Nanobody edits against the phosphocarrier protein HPr

The target is the phosphocarrier protein HPr from Eubacteriales: MKEFTYQIREQNGIHARPAAQLVKEAQKFSSDLTVEKDGRSANLKKLFALMALNVRCGDKVVLSVSGPDEQNAMQSLKTFFQEYL

The starting nanobody, numbered sequentially along its chain, is: QVQLQESGGGLVQPGGSLRLSCAASGSTSSIYGMGWYRQAPGKQREQVATIRPDRPPAYADSVKGRFTISRDNAKNTVYLQMNSLKPEDTAVYYCNARVENGIDIYNNSWGQGTQVTVSS

Structure prediction before any mutation:
């Protein structure tokens, strides 16, 4: 199990376009992937749950990955967040 | 609402063992998963171990092989068996429950914490 804390820099937060791309990236992995904000968490492989979390610019989020490909999944998520969010 | 009560913390020498317990009460049928987090002074709270339905338990790399999480569903209680304790394990340990709040969305419920101190 691995964790990564990140503060969102994207002005529109995790809005529909990056959310759909993030979900598609997350679905490549067999590990369990979650995002937590302000005491709520959502399955990163589910677009509706991610959007309902309502992640905005400046929010701190915690990514958690657990499973057989967790190392590769965490590297992919870090790159995505740092590049697009 | 879900209420969580931790117990079993204390002072222990390096190499020693402790067993933490967390009893859940209230709307326990809405609990998706439970786990343990810890927070050392001046550090962020971090996940230690989690247990969920239909999943193997998961552990932070720093505790794999030393800590074991288990659940007694009849008692709505989770346990953390901590073996081979190190000074680096010194922290307040918090029980956590992820309580259903929509499809694939969960609220966190927290206990008040129990202190674990590992010192010679």
């Amino acid at each position: 199990m691995k964790e990564f804390t990140y503060q969102i820099r994207e002005q529109n937060g995790i809005h529909a376009r990056p959310a759909a791309q993030l979900v598609k990236e997350a679905q490549k992995f067999s590990s369990d992937l979650t995002v937590e904000k302000d005491g709520r968490s959502a399955n990163l492989k589910k677009l509706f749950a991610l959007m309902a979390l309502n992640v905005r610019c400046g929010d701190k989020v915690v990514l958690s990955v657990s499973g057989p490909d967790e190392q590769n999944a965490m590297q992919s998520l870090k790159t995505f967040f740092q590049e697009y969010l | 609402q879900v209420q969580l009560q931790e117990s079993g913390g204390g002072l222990v020498q390096p190499g020693g063992s402790l067993r933490l317990s967390c009893a859940a009460s209230g709307s326990t049928s809405s609990i998706y998963g439970m786990g343990w987090y810890r927070q050392a002074p001046g550090k962020q709270r971090e996940q230690v171990a989690t247990i969920r339905p239909d999943r193997p338990p998961a552990y932070a790399d720093s505790v794999k092989g030393r800590f074991t999480i288990s659940r007694d569903n009849a008692k709505n209680t989770v346990y953390l068996q901590m073996n081979s304790l190190k000074p680096e394990d010194t922290a307040v340990y918090y029980c956590n429950a992820r309580v259903e709040n929509g499809i694939d969305i969960y609220n966190n419920s927290w206990g008040q914490g129990t202190q674990v101190t590992v010192s010679s």

Every structure and binding effect described here is a computed prediction, and nothing has been measured.

Problem: What does p.Arg98Glu/p.Asp104Arg, in CDR3, do to the starting nanobody?

Solution: It is predicted to weaken binding. Originally, Arg98 forms a salt bridge with HPr Glu36, and Asp104 packs against HPr Asn43 and Lys46. The mutant has no reliable pose. Each reversal could put like charges together, but their effects cannot be separated.

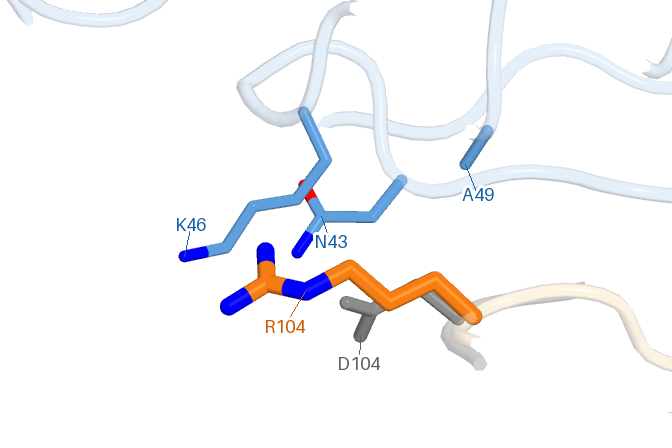
The p.Asp104Arg edit, overlaid on the earlier pose near HPr Asn43, Lys46 and Ala49, with the old side chain gray, the new one orange and target residues blue. These views use one predicted model apiece and draw its polar contacts as dashes; the text counts only contacts that most of the models share.

Problem: How does p.Tyr106Arg in CDR3 fare?

Solution: Computed binding goes down, and the placement becomes uncertain. Tyr106 makes a backbone-to-backbone hydrogen bond with Ser41, on a target strand. Arginine could make that bond too, so the contacts leave the loss unexplained.

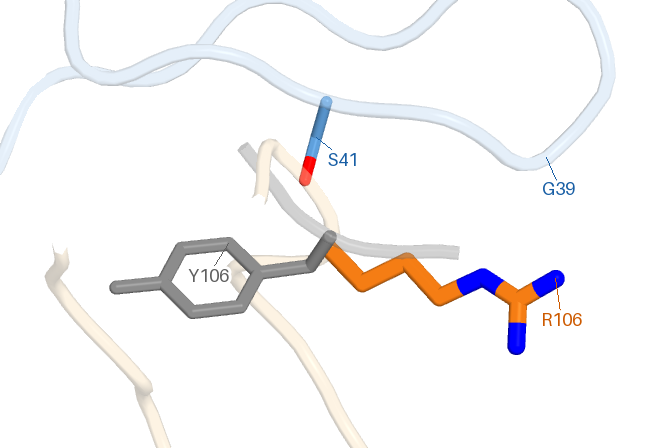
The p.Tyr106Arg edit beside HPr Gly39 and Ser41.

Problem: What follows from p.Ile105Leu/p.Asn108His, both in CDR3?

Solution: Computed binding rises sharply, making this the current lead. Position 105 shifts its packing from HPr's helical Ala49 to Ala42 on the strand. His108 keeps asparagine's backbone bond to HPr Gly39, trades a hydrogen bond to Glu36 for one to Ser41, and packs against all three. A broader polar ring plausibly suits this surface, though either edit could supply the gain.

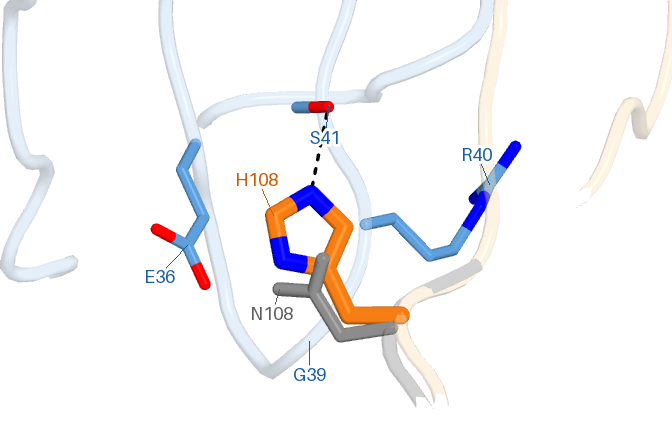
The p.Asn108His edit among HPr Glu36, Gly39, Arg40 and Ser41.

Problem: What is the effect of p.Asp104Ile?

Solution: It is predicted to weaken binding greatly. Asp104 hydrogen-bonds to HPr Asn43, through the backbone and otherwise, and rests against Lys46. Isoleucine instead packs against HPr Phe48 and Ala49. Hydrophobic contact seems a poor replacement for the polar attachment.

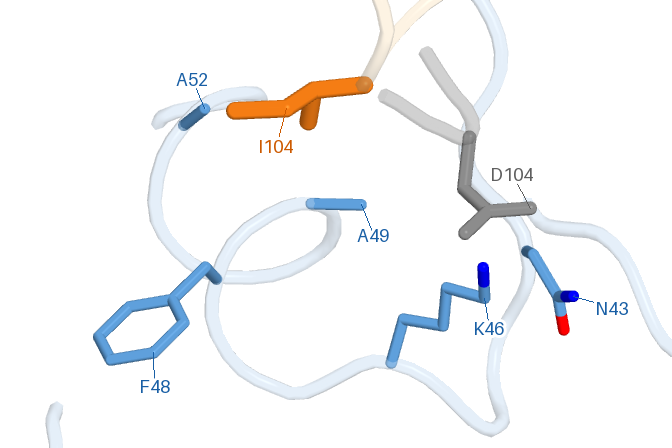
The p.Asp104Ile edit with HPr Asn43, Lys46, Phe48 and Ala49.

Problem: Where does p.His108Arg take the current lead?

Solution: Computed binding drops steeply. Histidine's fit against HPr Glu36, Gly39 and Ser41 gives way to an unresolved pose. Although Glu36 offers an opposite charge, arginine may be too long for this spot.

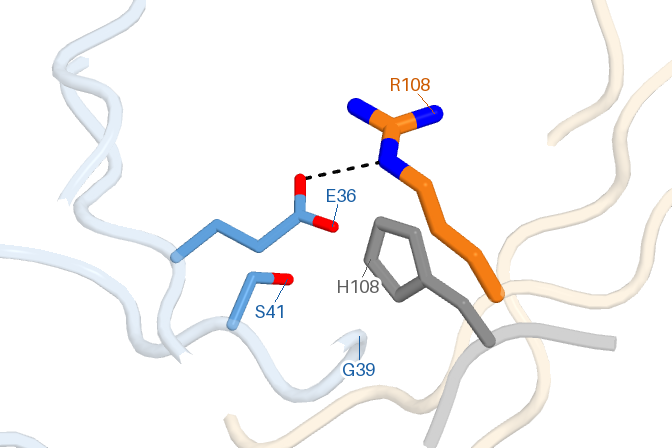
The p.His108Arg edit near HPr Glu36, Gly39 and Ser41.

Problem: What happens with p.Asp104Val/p.Tyr106Leu?

Solution: A large loss of binding is predicted, with no dependable pose. The original residues hold CDR3 to HPr Asn43 and Ser41 through backbone bonds. Losing aspartate may again be costly, but the change at 106 could contribute.

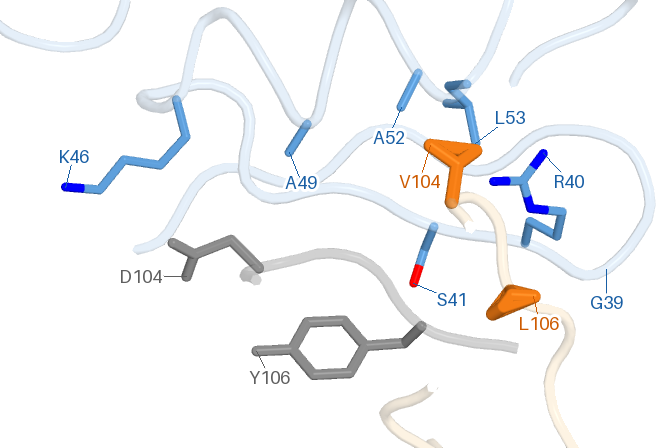
The p.Asp104Val/p.Tyr106Leu edits, overlaid on the earlier pose near HPr Ser41, Lys46 and Ala49.

Problem: What does p.Arg52Lys do in CDR2?

Solution: It is predicted to strengthen binding and becomes the current lead. Lysine keeps the salt bridge to HPr Asp32 without arginine's packing there, while the binder's His108 gains contact with HPr Arg40. The slimmer cation may let the interface settle differently.

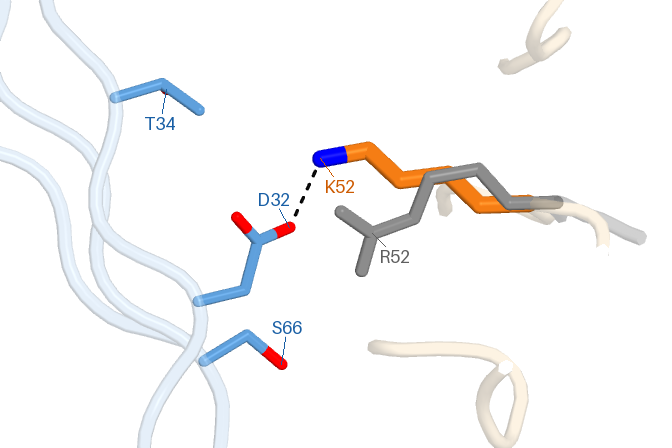
The p.Arg52Lys edit with HPr Asp32, Thr34 and Ser66.

Problem: How does the CDR3 mutant p.Arg98Gly/p.Glu100Ile/p.Asn107Leu compare?

Solution: Computed binding is essentially unchanged, and the current lead stays. By now Arg98 only grazes HPr Thr34 and Ser41, and glycine makes no lasting contact. Position 100 has no stable contact either way, and 107 just brushes HPr Gly39 and Arg40. These positions appear peripheral.

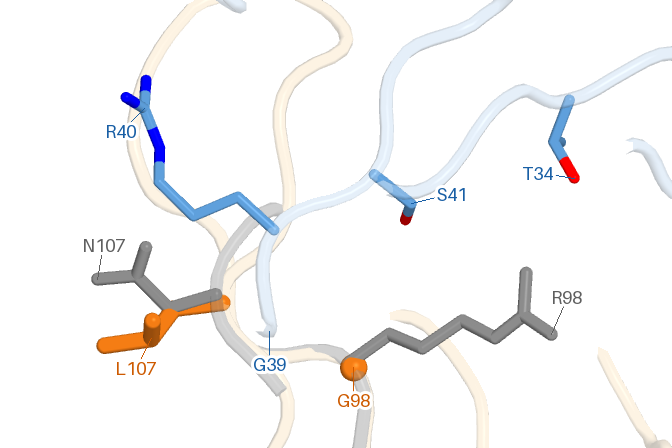
The p.Asn107Leu and p.Arg98Gly edits near HPr Thr34, Gly39, Arg40 and Ser41.

Problem: What comes of p.Tyr59Ile in CDR2?

Solution: Computed binding goes up, and the edit is carried forward. Both residues make a backbone bond with HPr Met1. With isoleucine, the binder's framework Asp61 also hydrogen-bonds to the Met1 backbone, and His108 adds a bond to HPr Glu36. The smaller side chain may let the target's N-terminus sit closer.

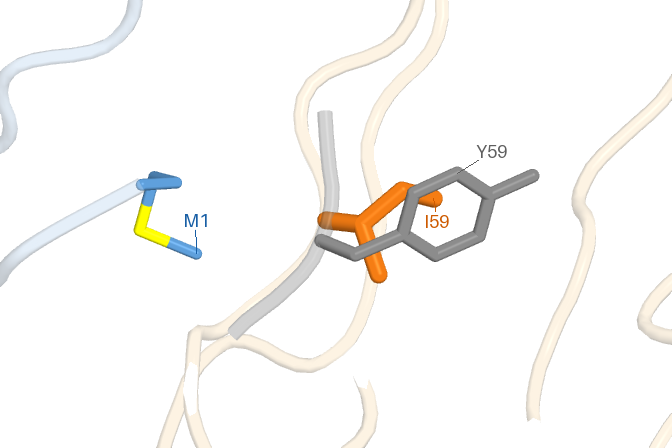
The p.Tyr59Ile edit beside HPr Met1.

Problem: What does p.Asp104Tyr/p.Tyr106Gln do?

Solution: This pair is predicted to weaken binding severely. Gln106 preserves the backbone bond to HPr Ser41, but Tyr104 loses Asn43 and Lys46 and only skims Ala49. The binder's Leu105 gains packing with HPr Ala52 and Leu53, apparently without compensating. The contacts point to position 104, although the edits are not separated.

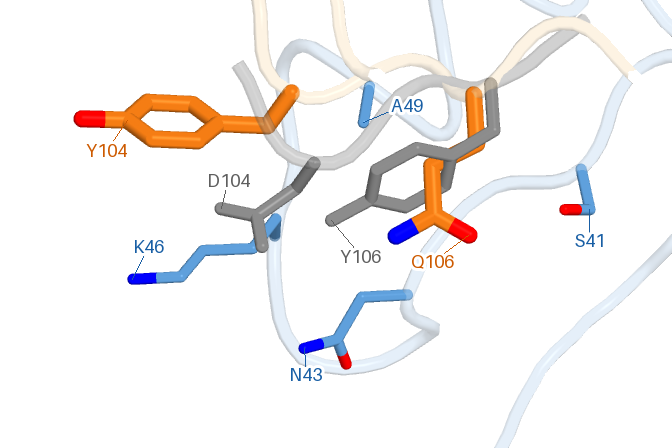
The p.Asp104Tyr/p.Tyr106Gln edits with HPr Ser41, Asn43, Lys46 and Ala49.

Problem: How does the current lead respond to p.Leu105Glu?

Solution: Its computed binding falls a long way. Leucine packs against HPr Arg40 and Ala42, whereas the glutamate mutant has no trustworthy pose. Burying a charge on this largely nonpolar patch probably costs more than Arg40 can repay.

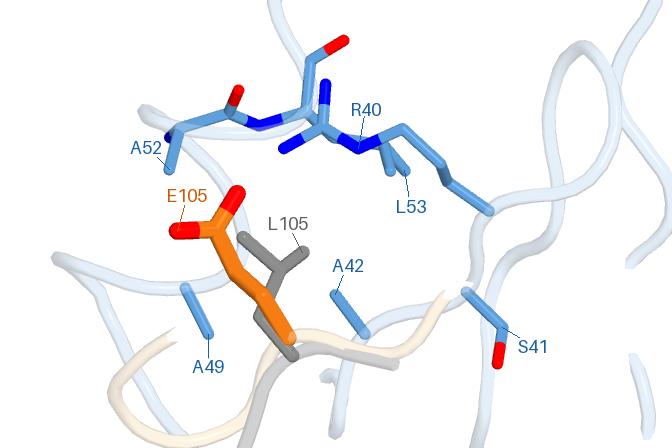
The p.Leu105Glu edit, overlaid on the earlier pose near HPr Arg40, Ala42, Ala49 and Leu53.

Problem: What is the result of p.Lys52Glu?

Solution: Computed binding goes down. The salt bridge to HPr Asp32 disappears, and glutamate finds no lasting partner, as expected for an acid facing an acid. The binder's Asp104 and His108 also lose some contacts, suggesting that the disturbance reaches CDR3.

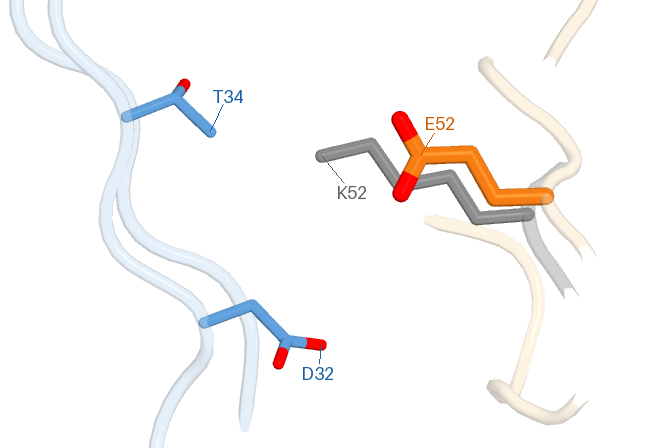
The p.Lys52Glu edit near HPr Asp32 and Thr34.

Problem: What about p.Lys52Arg/p.Asn107Leu?

Solution: Predicted binding holds about level, so the current lead remains. Arg52 keeps the salt bridge and regains packing with HPr Asp32, while Leu107 packs against HPr Arg40. That packing may offset the loss of lysine, or either cation may serve in this background.

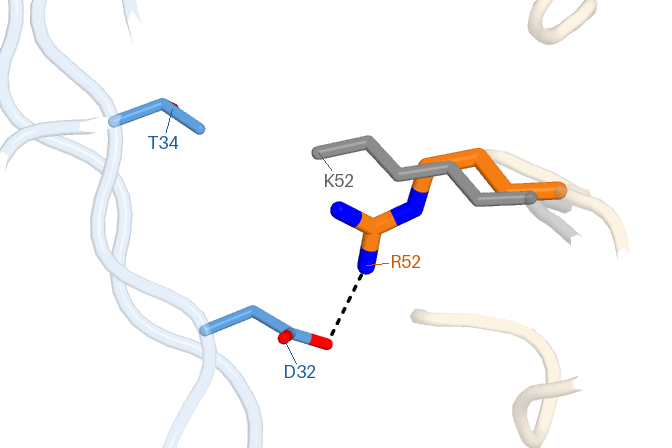
The p.Lys52Arg edit near HPr Asp32 and Thr34.

Problem: What does p.Asn101Ile do in CDR3?

Solution: It leaves computed binding much as it was and is not kept. Both side chains merely brush HPr Arg40, so polarity probably matters little here.

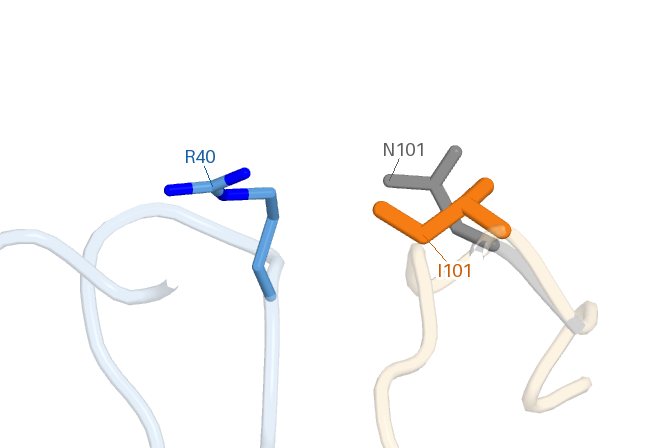
The p.Asn101Ile edit beside HPr Arg40.

Problem: How does p.Ala58His in CDR2 turn out?

Solution: It is predicted to weaken binding drastically. Alanine packs against HPr Met1, and with histidine no convincing pose emerges. The ring likely crowds the target's N-terminus, next to the backbone bond made by the binder's Ile59.

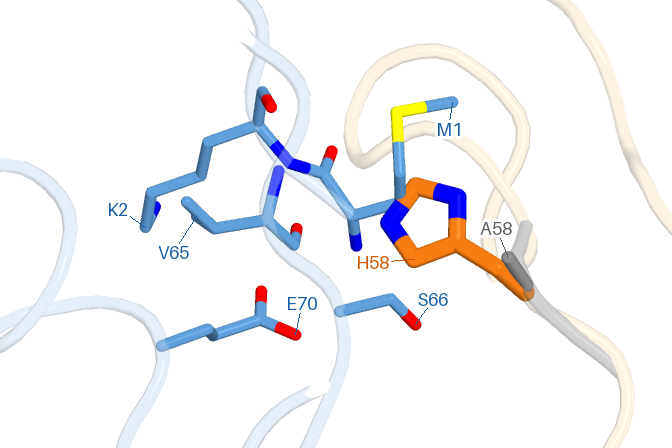
The p.Ala58His edit, overlaid on the earlier pose near HPr Met1, Lys2 and Ser66.

Problem: What follows from p.Ile59Tyr/p.Leu105Ile/p.His108Asn?

Solution: Computed binding goes down sharply. With these starting residues restored, Ile105 returns to HPr Ala49, Asn108 covers less of the target, and the binder's Asp61 loses its bonds to HPr Met1. The binder's Arg98 recovers its salt bridge to HPr Glu36, apparently too little to compensate. This supports the earlier edits as a group.

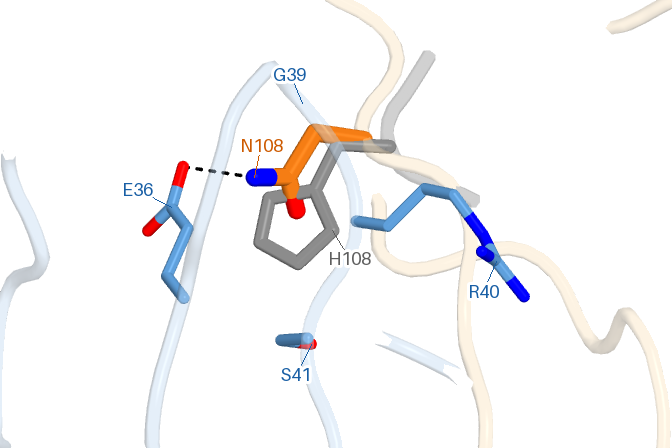
The p.His108Asn edit among HPr Glu36, Gly39, Arg40 and Ser41.

Problem: What does p.Arg98Leu/p.Glu100Ile/p.Ile103Val do in CDR3?

Solution: The mutant is predicted to strengthen binding and becomes the current lead. Leu98 and Ile100 make no lasting target contact, and Val103, like isoleucine, only grazes HPr Ala49. The binder's Leu105 now reaches HPr Leu53, while His108 loses its bond to HPr Glu36. A change in loop shape may be responsible, but the contacts do not single out an edit.

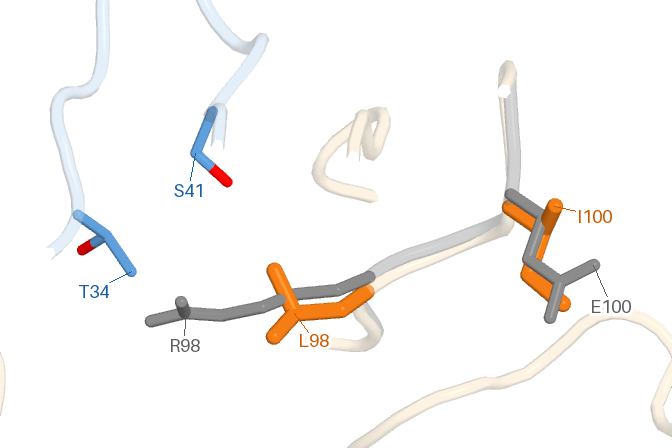
The p.Arg98Leu and p.Glu100Ile edits near HPr Thr34 and Ser41.

That mutant is the best overall, with far stronger predicted binding than the start and a confidently modelled interface. It carries p.Arg52Lys/p.Tyr59Ile/p.Arg98Leu/p.Glu100Ile/p.Ile103Val/p.Leu105Leu's predecessor replaced by leucine at 105, together with p.Asn108His, and its sequence is: QVQLQESGGGLVQPGGSLRLSCAASGSTSSIYGMGWYRQAPGKQREQVATIKPDRPPAIADSVKGRFTISRDNAKNTVYLQMNSLKPEDTAVYYCNALVINGVDLYNHSWGQGTQVTVSS

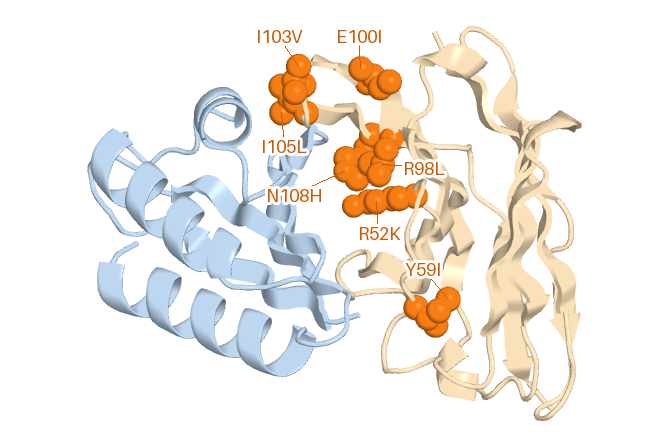
The final complex, with HPr pale blue, the nanobody pale orange and side chains that differ from the start as orange spheres.

The predictions favor a CDR3 whose backbone pairs with HPr Gly39, Ser41 and Asn43. On the binder, they favor aspartate at 104 beside HPr Asn43 and Lys46, leucine at 105 against Ala42 and Leu53, and histidine at 108 over Glu36, Gly39 and Arg40. Tyr106 is worth keeping, since every mutant that replaces it has lower computed binding. In CDR2, they favor a positive charge at 52 facing HPr Asp32, a small residue at 58 against Met1, and isoleucine over tyrosine at 59.

The binder's Arg55 also pairs with HPr Asp32, and its framework Gln47, Asp61 and Lys64 engage HPr Glu3, Lys2 and Glu70 respectively, though none is tested by an edit. Binder positions 98, 100, 101, 103 and 107 appear more tolerant. The predictions argue against an acid at 52 or 105, bulk at 58, replacing Asp104, and arginine at 106 or 108.